# Single-residue changes in a minibinder against a Sphingomonas DUF4019 protein

The target was the DUF4019 domain-containing protein from Sphingomonas.

Target sequence: MLSTVRIAFAVLAISTPSWATAGPVTQNEARQGDEQVQSFLASLKAGKGNEAVMTLLSSSPLWAQRPGTSEQMVGQIDAAIKAYGPVVSYEKLSTAALGTMAMREYYFVQHRDMVTRWEFELLRTPRGWSVGYFGFTDQPNTWFPQ

Starting binder sequence: MKSFYERFEEKLREQAAPFYDADPDFPQRQQAFVKEAFRAYHETGDPAAILRAADDFFERERARQ

Here is the predicted structure of the unmutated complex.
């Protein structure tokens, strides 16, 4: 019973100082997280919203528990593209780690007729980095620091 | 009637659960598979082949266990 935790403890206790391996985000891990977001935005620029969303979310175990999430996000993206035109380009605004278990990236996405600001939050678990949240706004009056 | 995207997503969700716990690298392999599957779908236009490729992917993952 608690002995299934024995397997988990063996994994946690195996050979490594668990605390050291759970330390700060390494440069390689940060690059791998950023590559997921860059790939997502490249797919949006190619007009492949279904593919972009499904690919990004497929790294998250929680995605399996939330049917309909992909469709909701694709619908919002399609609405933005219909209102503002196709994605023309994008640029990274910032990357910030919050402790050792979260990383937030902001991007501007340029449409033909508008710019949207995107937020991506990646969460670190023993199973790797996965998407905890992503979304966008089209309200520039909220983007600038006061 | 379910679209290809809905059927593909369902197949992934239904089969992936045990592999998340078994292997910390599984999420990255699934994501790479999904990306390649969409590339193949755009080249072939054959949804049945992509759904079969998903079955093959999970067979390989089971064999990895």
């Amino acid at each position: 019973m608690l002995s299934t935790v024995r397997i988990a403890f063996a994994v946690l206790a195996i050979s490594t100082p668990s605390w050291a391996t759970a330390g700060p985000v390494t440069q390689n891990e940060a690059r791998q997280g950023d590559e997921q977001v860059q790939s997502f935005l490249a797919s949006l620029k190619a007009g492949k919203g279904n593919e972009a969303v499904m690919t990004l979310l497929s790294s998250s175990p929680l995605w399996a528990q939330r049917p309909g999430t992909s469709e909701q996000m694709v619908g919002q993206i399609d609405a933005a593209i219909k209102a503002y035109g196709p994605v023309v380009s994008y640029e990274k605004l910032s990357t910030a780690a919050l402790g050792t278990m979260a990383m937030r990236e902001y991007y501007f996405v340029q449409h033909r007729d508008m710019v949207t600001r995107w937020e991506f939050e990646l969460l670190r678990t023993p199973r790797g980095w996965s998407v905890g949240y992503f979304g966008f706004t089209d309200q520039p009056n909220t983007w600038f620091p006061q | 009637m379910k679209s290809f995207y809905e059927r593909f997503e369902e197949k992934l969700r239904e089969q992936a659960a045990p592999f998340y716990d078994a292997d910390p690298d599984f999420p990255q392999r699934q994501q790479a598979f999904v990306k390649e599957a969409f590339r193949a779908y755009h080249e072939t236009g054959d949804p049945a082949a992509i759904l079969r490729a998903a079955d093959d992917f999970f067979e390989r993952e089971r064999a990895r266990q």

All structures and all shifts in binding were computed, and none was checked by experiment.

1. Introduced into the binder, Y to H at position 5 gave a lower predicted affinity than the starting design, which served as the first reference. Y5, in helix 1, had rested against target N50 and M54, whereas the mutant could not be placed reliably on the target. The smaller, more polar imidazole may have covered the methionine less well.

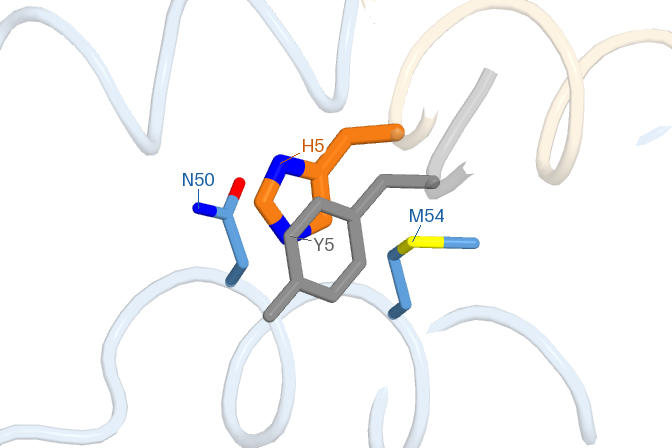
Y to H at binder position 5, with the old side chain in gray, the new one in orange and target N50 and M54 in blue. Each close-up shows one of several predicted models, with close polar atoms joined by dashes; the discussion ignores those that don't recur across predictions.

2. Given R to Y at position 13, binding was expected to diminish. This helix 1 arginine had lain along target A64 and P67, and no dependable binding mode emerged without it. A rigid ring probably could not follow that surface as a long, flexible side chain did.

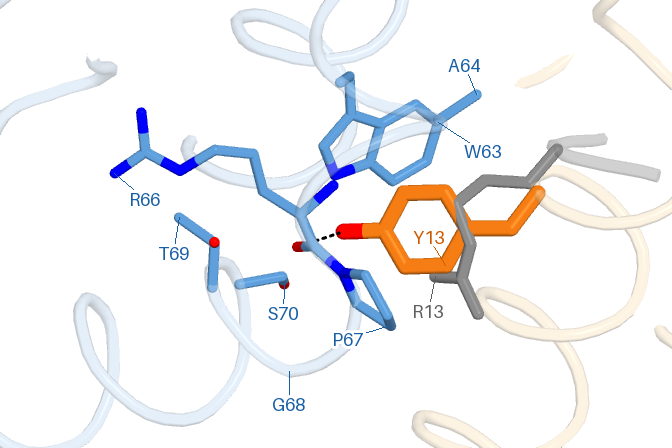
R to Y at binder position 13, near target W63, A64 and P67.

3. With E to Q at position 9, the modelled interaction was undermined. E9, in helix 1, had touched target M54 and W63 and hydrogen-bonded to W63 and S70. The mutant's placement was uncertain, possibly because a neutral amide accepts hydrogen bonds less strongly than a carboxylate.

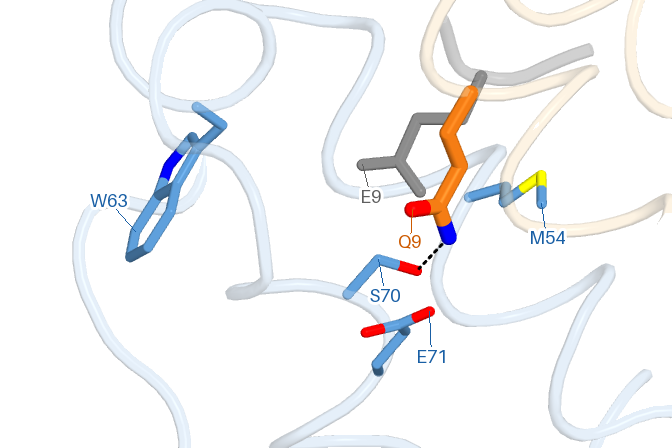
E to Q at binder position 9, with target M54, W63, S70 and E71.

4. Edited by Y to F at position 20, the binder was predicted to bind more strongly. The helix 1 tyrosine had contacted target S60 and P61. Phenylalanine kept those contacts, added S59 and formed a hydrogen bond from its backbone to target R127. Removing the hydroxyl may have let the ring settle closer to this surface. This mutant became the reference.

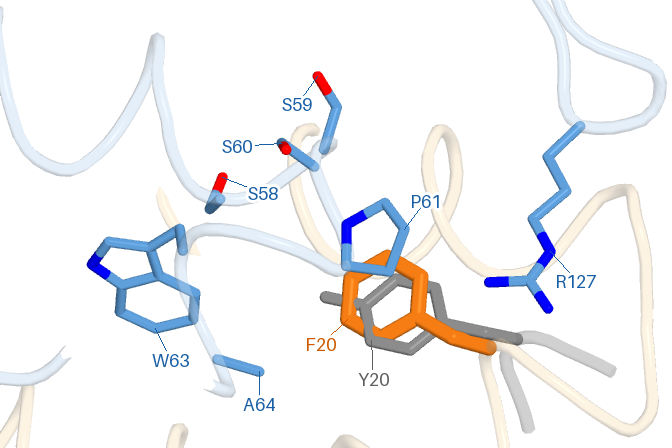
Y to F at binder position 20, beside target S59, S60, P61 and R127.

5. Placed in the new reference, Y to F at position 5 compromised the predicted affinity. The ring still met target N50 but left M54. Elsewhere, binder V34 gained contact with target M54, and binder H42 no longer packed against target E51. The tyrosine hydroxyl appeared to matter here, perhaps by orienting the ring.

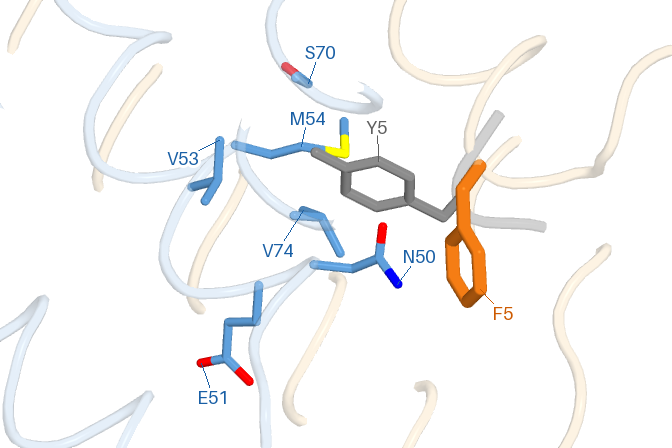
Y to F at binder position 5, among target N50, M54, S70 and V74.

6. Given Q to H at position 31, weaker binding was expected. Q31, in helix 2, had hydrogen-bonded to target Q36 and the backbone of T55 while lying against Q36, T55 and S59. Histidine retained only the packing with Q36 and T55, suggesting that its ring could not reproduce the amide's hydrogen-bonding geometry.

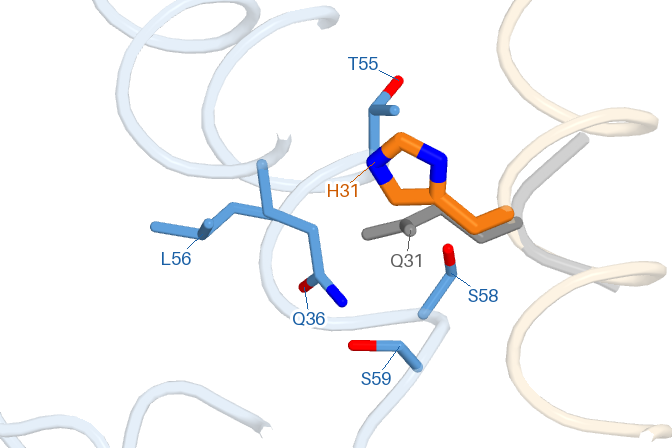
Q to H at binder position 31, with target Q36, T55 and S59.

7. Owing to V to S at position 34, the computed interaction was severely undermined. The helix 2 valine had sat against target T55, and the mutant yielded no trustworthy complex. Serine is smaller and polar, so it probably gave up nonpolar packing against the threonine.

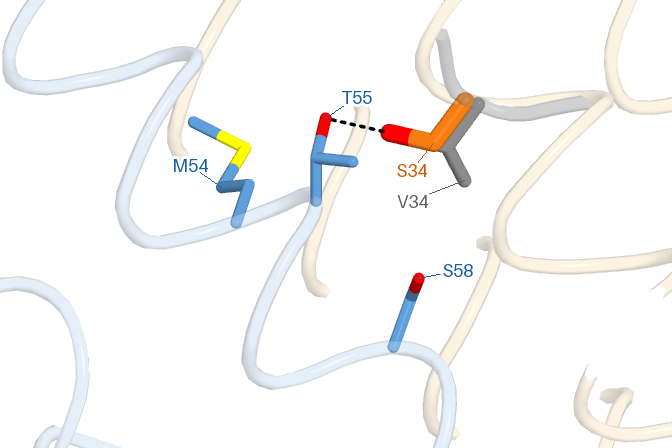
V to S at binder position 34, near target M54, T55 and S58.

8. Carrying P to K at position 27, the binder was predicted to bind far less strongly. P27, in helix 2, had contacted target S59, but the mutant's position on the target was unresolved. Lysine may have removed useful backbone rigidity or brought a positive charge too near target R127.

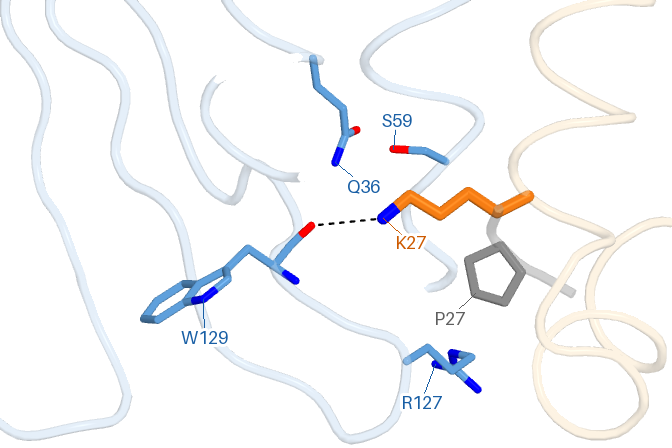
P to K at binder position 27, with target Q36, S59, R127 and W129.

9. Introduced into helix 2, F to Y at position 38 reduced the predicted affinity. Either ring lay against target E51 and M54. In the mutant, however, binder F8 lost contact with M54, while binder Q28 gained a hydrogen bond to the backbone of target R127. The added hydroxyl may have disturbed neighbouring packing, although the ring's own contacts did not explain the loss.

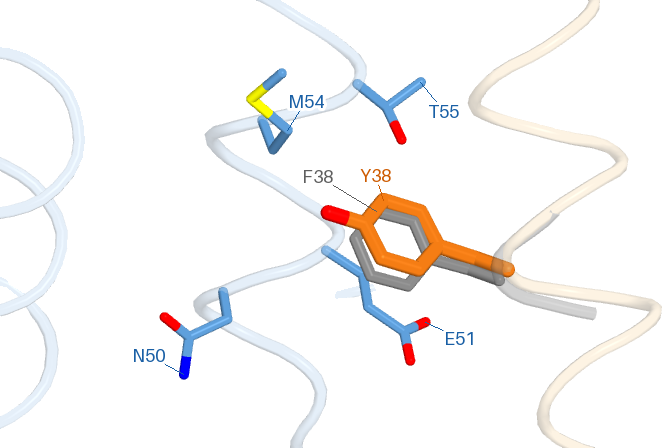
F to Y at binder position 38, beside target N50, E51, M54 and T55.

10. Given F to V at position 38, binding was expected to fall sharply. No reliable complex was obtained. A short, branched side chain probably could not span target E51 and M54 as the phenyl ring had, so hydrophobic character alone seemed insufficient.

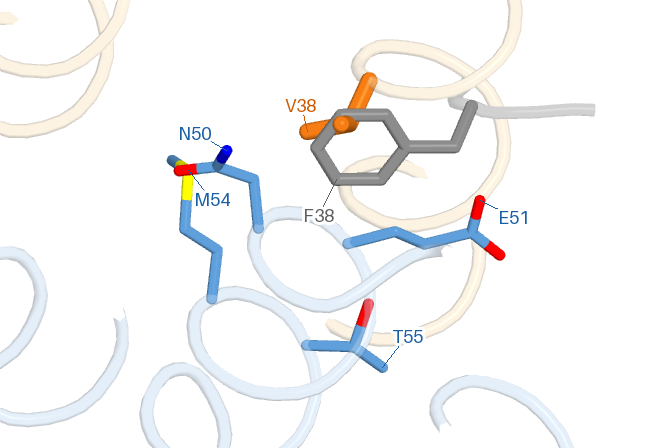
F to V at binder position 38, beside target N50, E51, M54 and T55.

11. With Q to T at position 30, the modelled interaction was greatly weakened. Q30 had reached from helix 2 to hydrogen-bond with the backbone of target S58, and the mutant had no well-defined binding mode. Threonine is also polar, but was probably too short to bridge that distance.

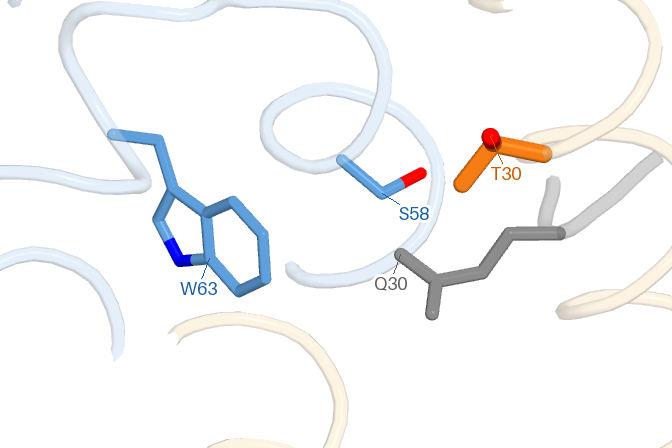
Q to T at binder position 30, with target S58 and W63.

12. Edited by L to P at position 12, the binder was predicted to hold the target much less strongly. L12 had leaned on target W63, and the mutant could not be positioned with confidence. Proline lacks the backbone NH that a helix uses for hydrogen bonding, so it may have distorted helix 1 as well as removing a hydrophobic contact.

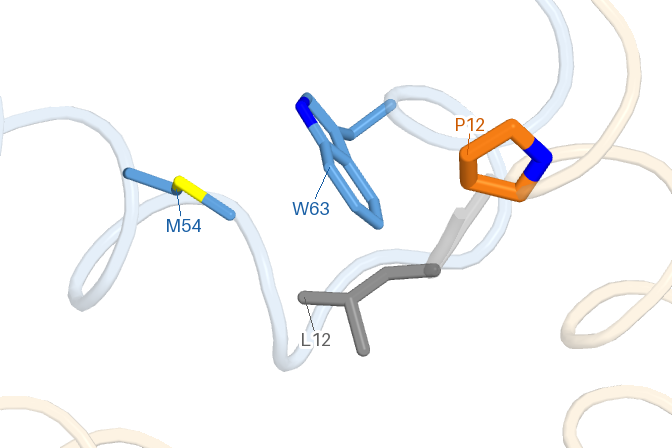
L to P at binder position 12, overlaid on the reference's pose, with target M54 and W63.

13. Introduced into the reference, Q to V at position 31 lowered the predicted affinity. Valine touched only target S59 and could not hydrogen-bond to Q36 or T55. Binder Q30 gained packing with target S58 and binder V34 shifted from target T55 to M54, while binder H42 lost its hydrogen bond and packing with target E51. As with histidine, the loss of the amide's bonds was a plausible cause.

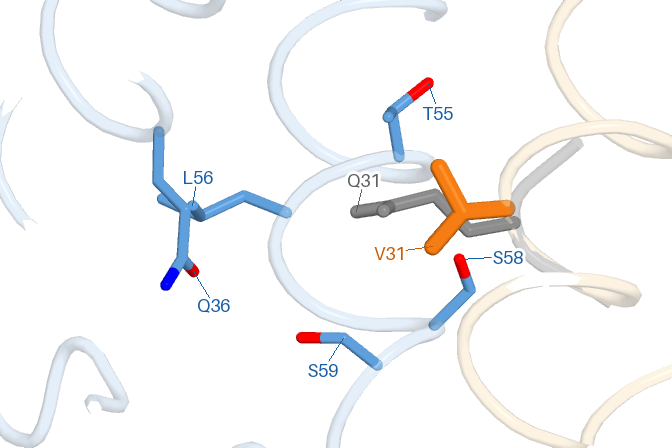
Q to V at binder position 31, near target Q36, T55 and S59.

14. Given P to R at position 27, greatly diminished binding was expected. Proline had rested on target S59, and arginine, like lysine, left no credible bound arrangement. Both replacements were long, flexible and positive, so the effects of size, charge and lost rigidity could not be separated.

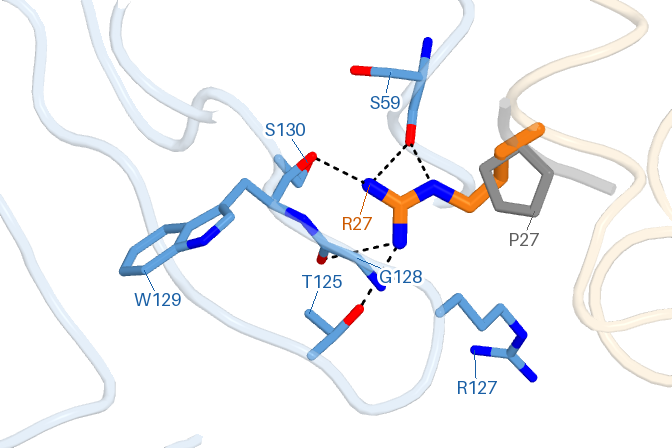
P to R at binder position 27, with target S59, R127 and W129.

15. Owing to H to R at position 42, the computed interaction was strongly reinforced. The helix 2 histidine had touched target K48 and E51 and hydrogen-bonded to E51. Arginine formed a salt bridge with E51, which apparently outweighed the like charge of K48, against which it still lay. Binder Y5 also gained a hydrogen bond to target S70 and packing with S70 and V74, although binder E9 lost its hydrogen bond to target W63 and binder Q31 its packing with target Q36. This mutant became the reference.

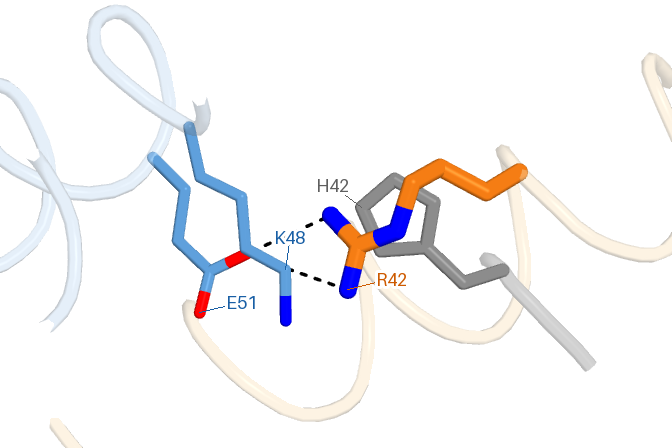
H to R at binder position 42, with target K48 and E51.

16. Carrying F to H at position 20, the binder was predicted to bind much more weakly. F20 had nestled against target S59, S60, P61 and R127, with its backbone bonded to R127, whereas the mutant's placement was unreliable. Together with the tyrosine comparison, this suggested that the site preferred a wholly nonpolar ring.

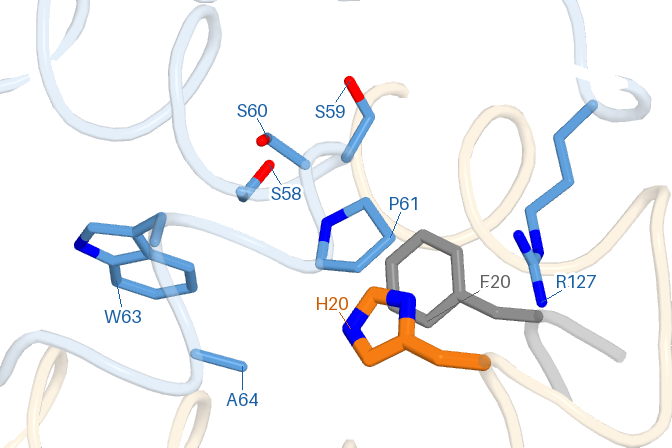
F to H at binder position 20, beside target S59, S60, P61 and R127.

17. Introduced into helix 1, E to Q at position 6 improved the predicted affinity. E6 had lain against target E71, putting negative charges close together. Glutamine kept the packing and hydrogen-bonded to E71, probably turning a repulsion into an attraction at almost the same size. Binder E9 also recovered its hydrogen bond to target W63. This mutant became the reference.

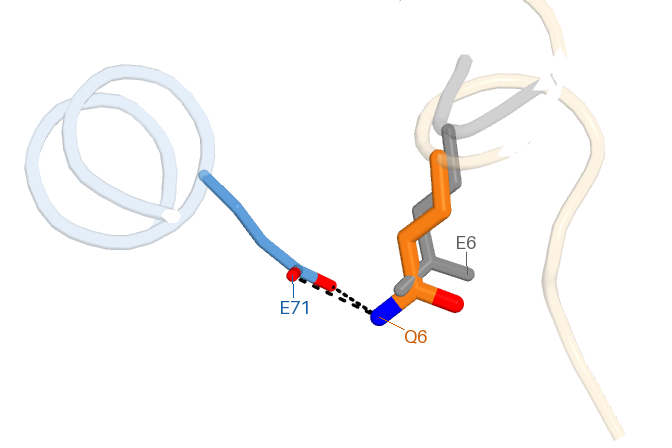
E to Q at binder position 6, with target E71.

18. Given E to Q at position 9, now in the updated reference, binding was again expected to diminish. Glutamine still lay against target W63 and bonded to S70, but the hydrogen bond to W63 disappeared, as did the contact between binder R13 and target P67. A carboxylate can accept hydrogen bonds through either oxygen, which probably suited the tryptophan NH and serine hydroxyl better than an amide did.

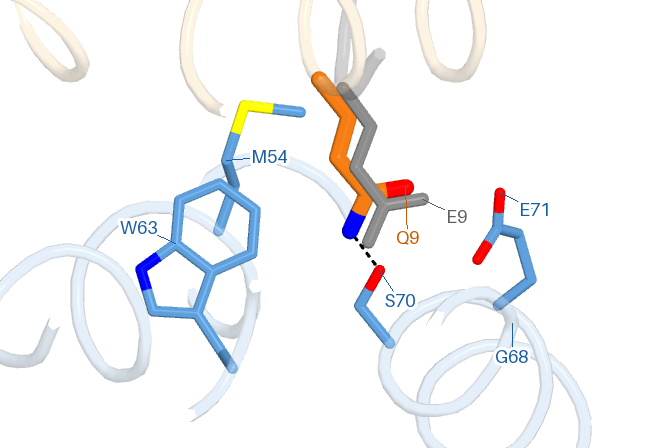
E to Q at binder position 9, among target M54, W63, S70 and E71.

The best design was mutant 17, which combined E to Q at position 6, Y to F at position 20 and H to R at position 42. It was predicted to bind far better than the starting design, and its interface was modelled with confidence.

Final binder sequence: MKSFYQRFEEKLREQAAPFFDADPDFPQRQQAFVKEAFRAYRETGDPAAILRAADDFFERERARQ

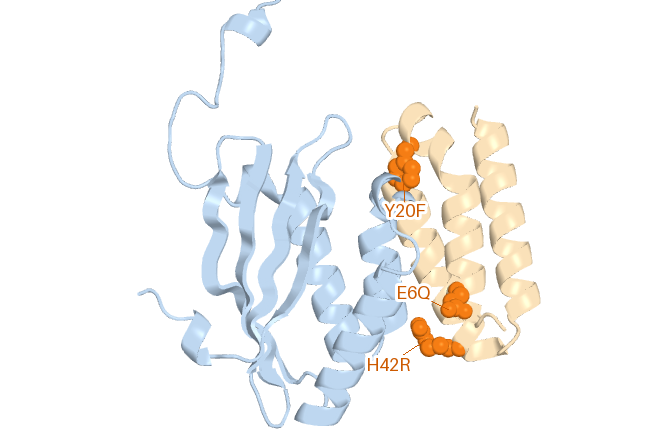
The whole final complex, with the target in pale blue, the binder in pale orange and the side chains that differ from the start as orange spheres.

Overall, the predictions favored close, largely nonpolar packing around target M54, T55 and W63, supplied by binder Y5, F8, L12, V34 and F38. Binder F20 and P27 covered the stretch from target S59 to P61, and binder R13 lay along target A64 and P67. Aromatic residues were not interchangeable: position 5 did best with tyrosine, whose hydroxyl reached target S70 in the final model, whereas positions 20 and 38 did best with phenylalanine.

Around this packing, the predictions favored polar side chains matched to their partners on the target. These were arginine at binder position 42 for E51, neutral glutamine at 6 for E71, glutamate at 9 for W63 and S70, glutamine at 30 for the S58 backbone, and glutamine at 31 for Q36 and the T55 backbone. Binder D21 paired with target R127 and binder K35 with target S39, although these positions, like F8, were never varied. The changes to avoid most, judged by predicted loss, were smaller side chains at 30, 34 and 38, histidine at 20, long basic residues at 27 and proline within helix 1 at 12.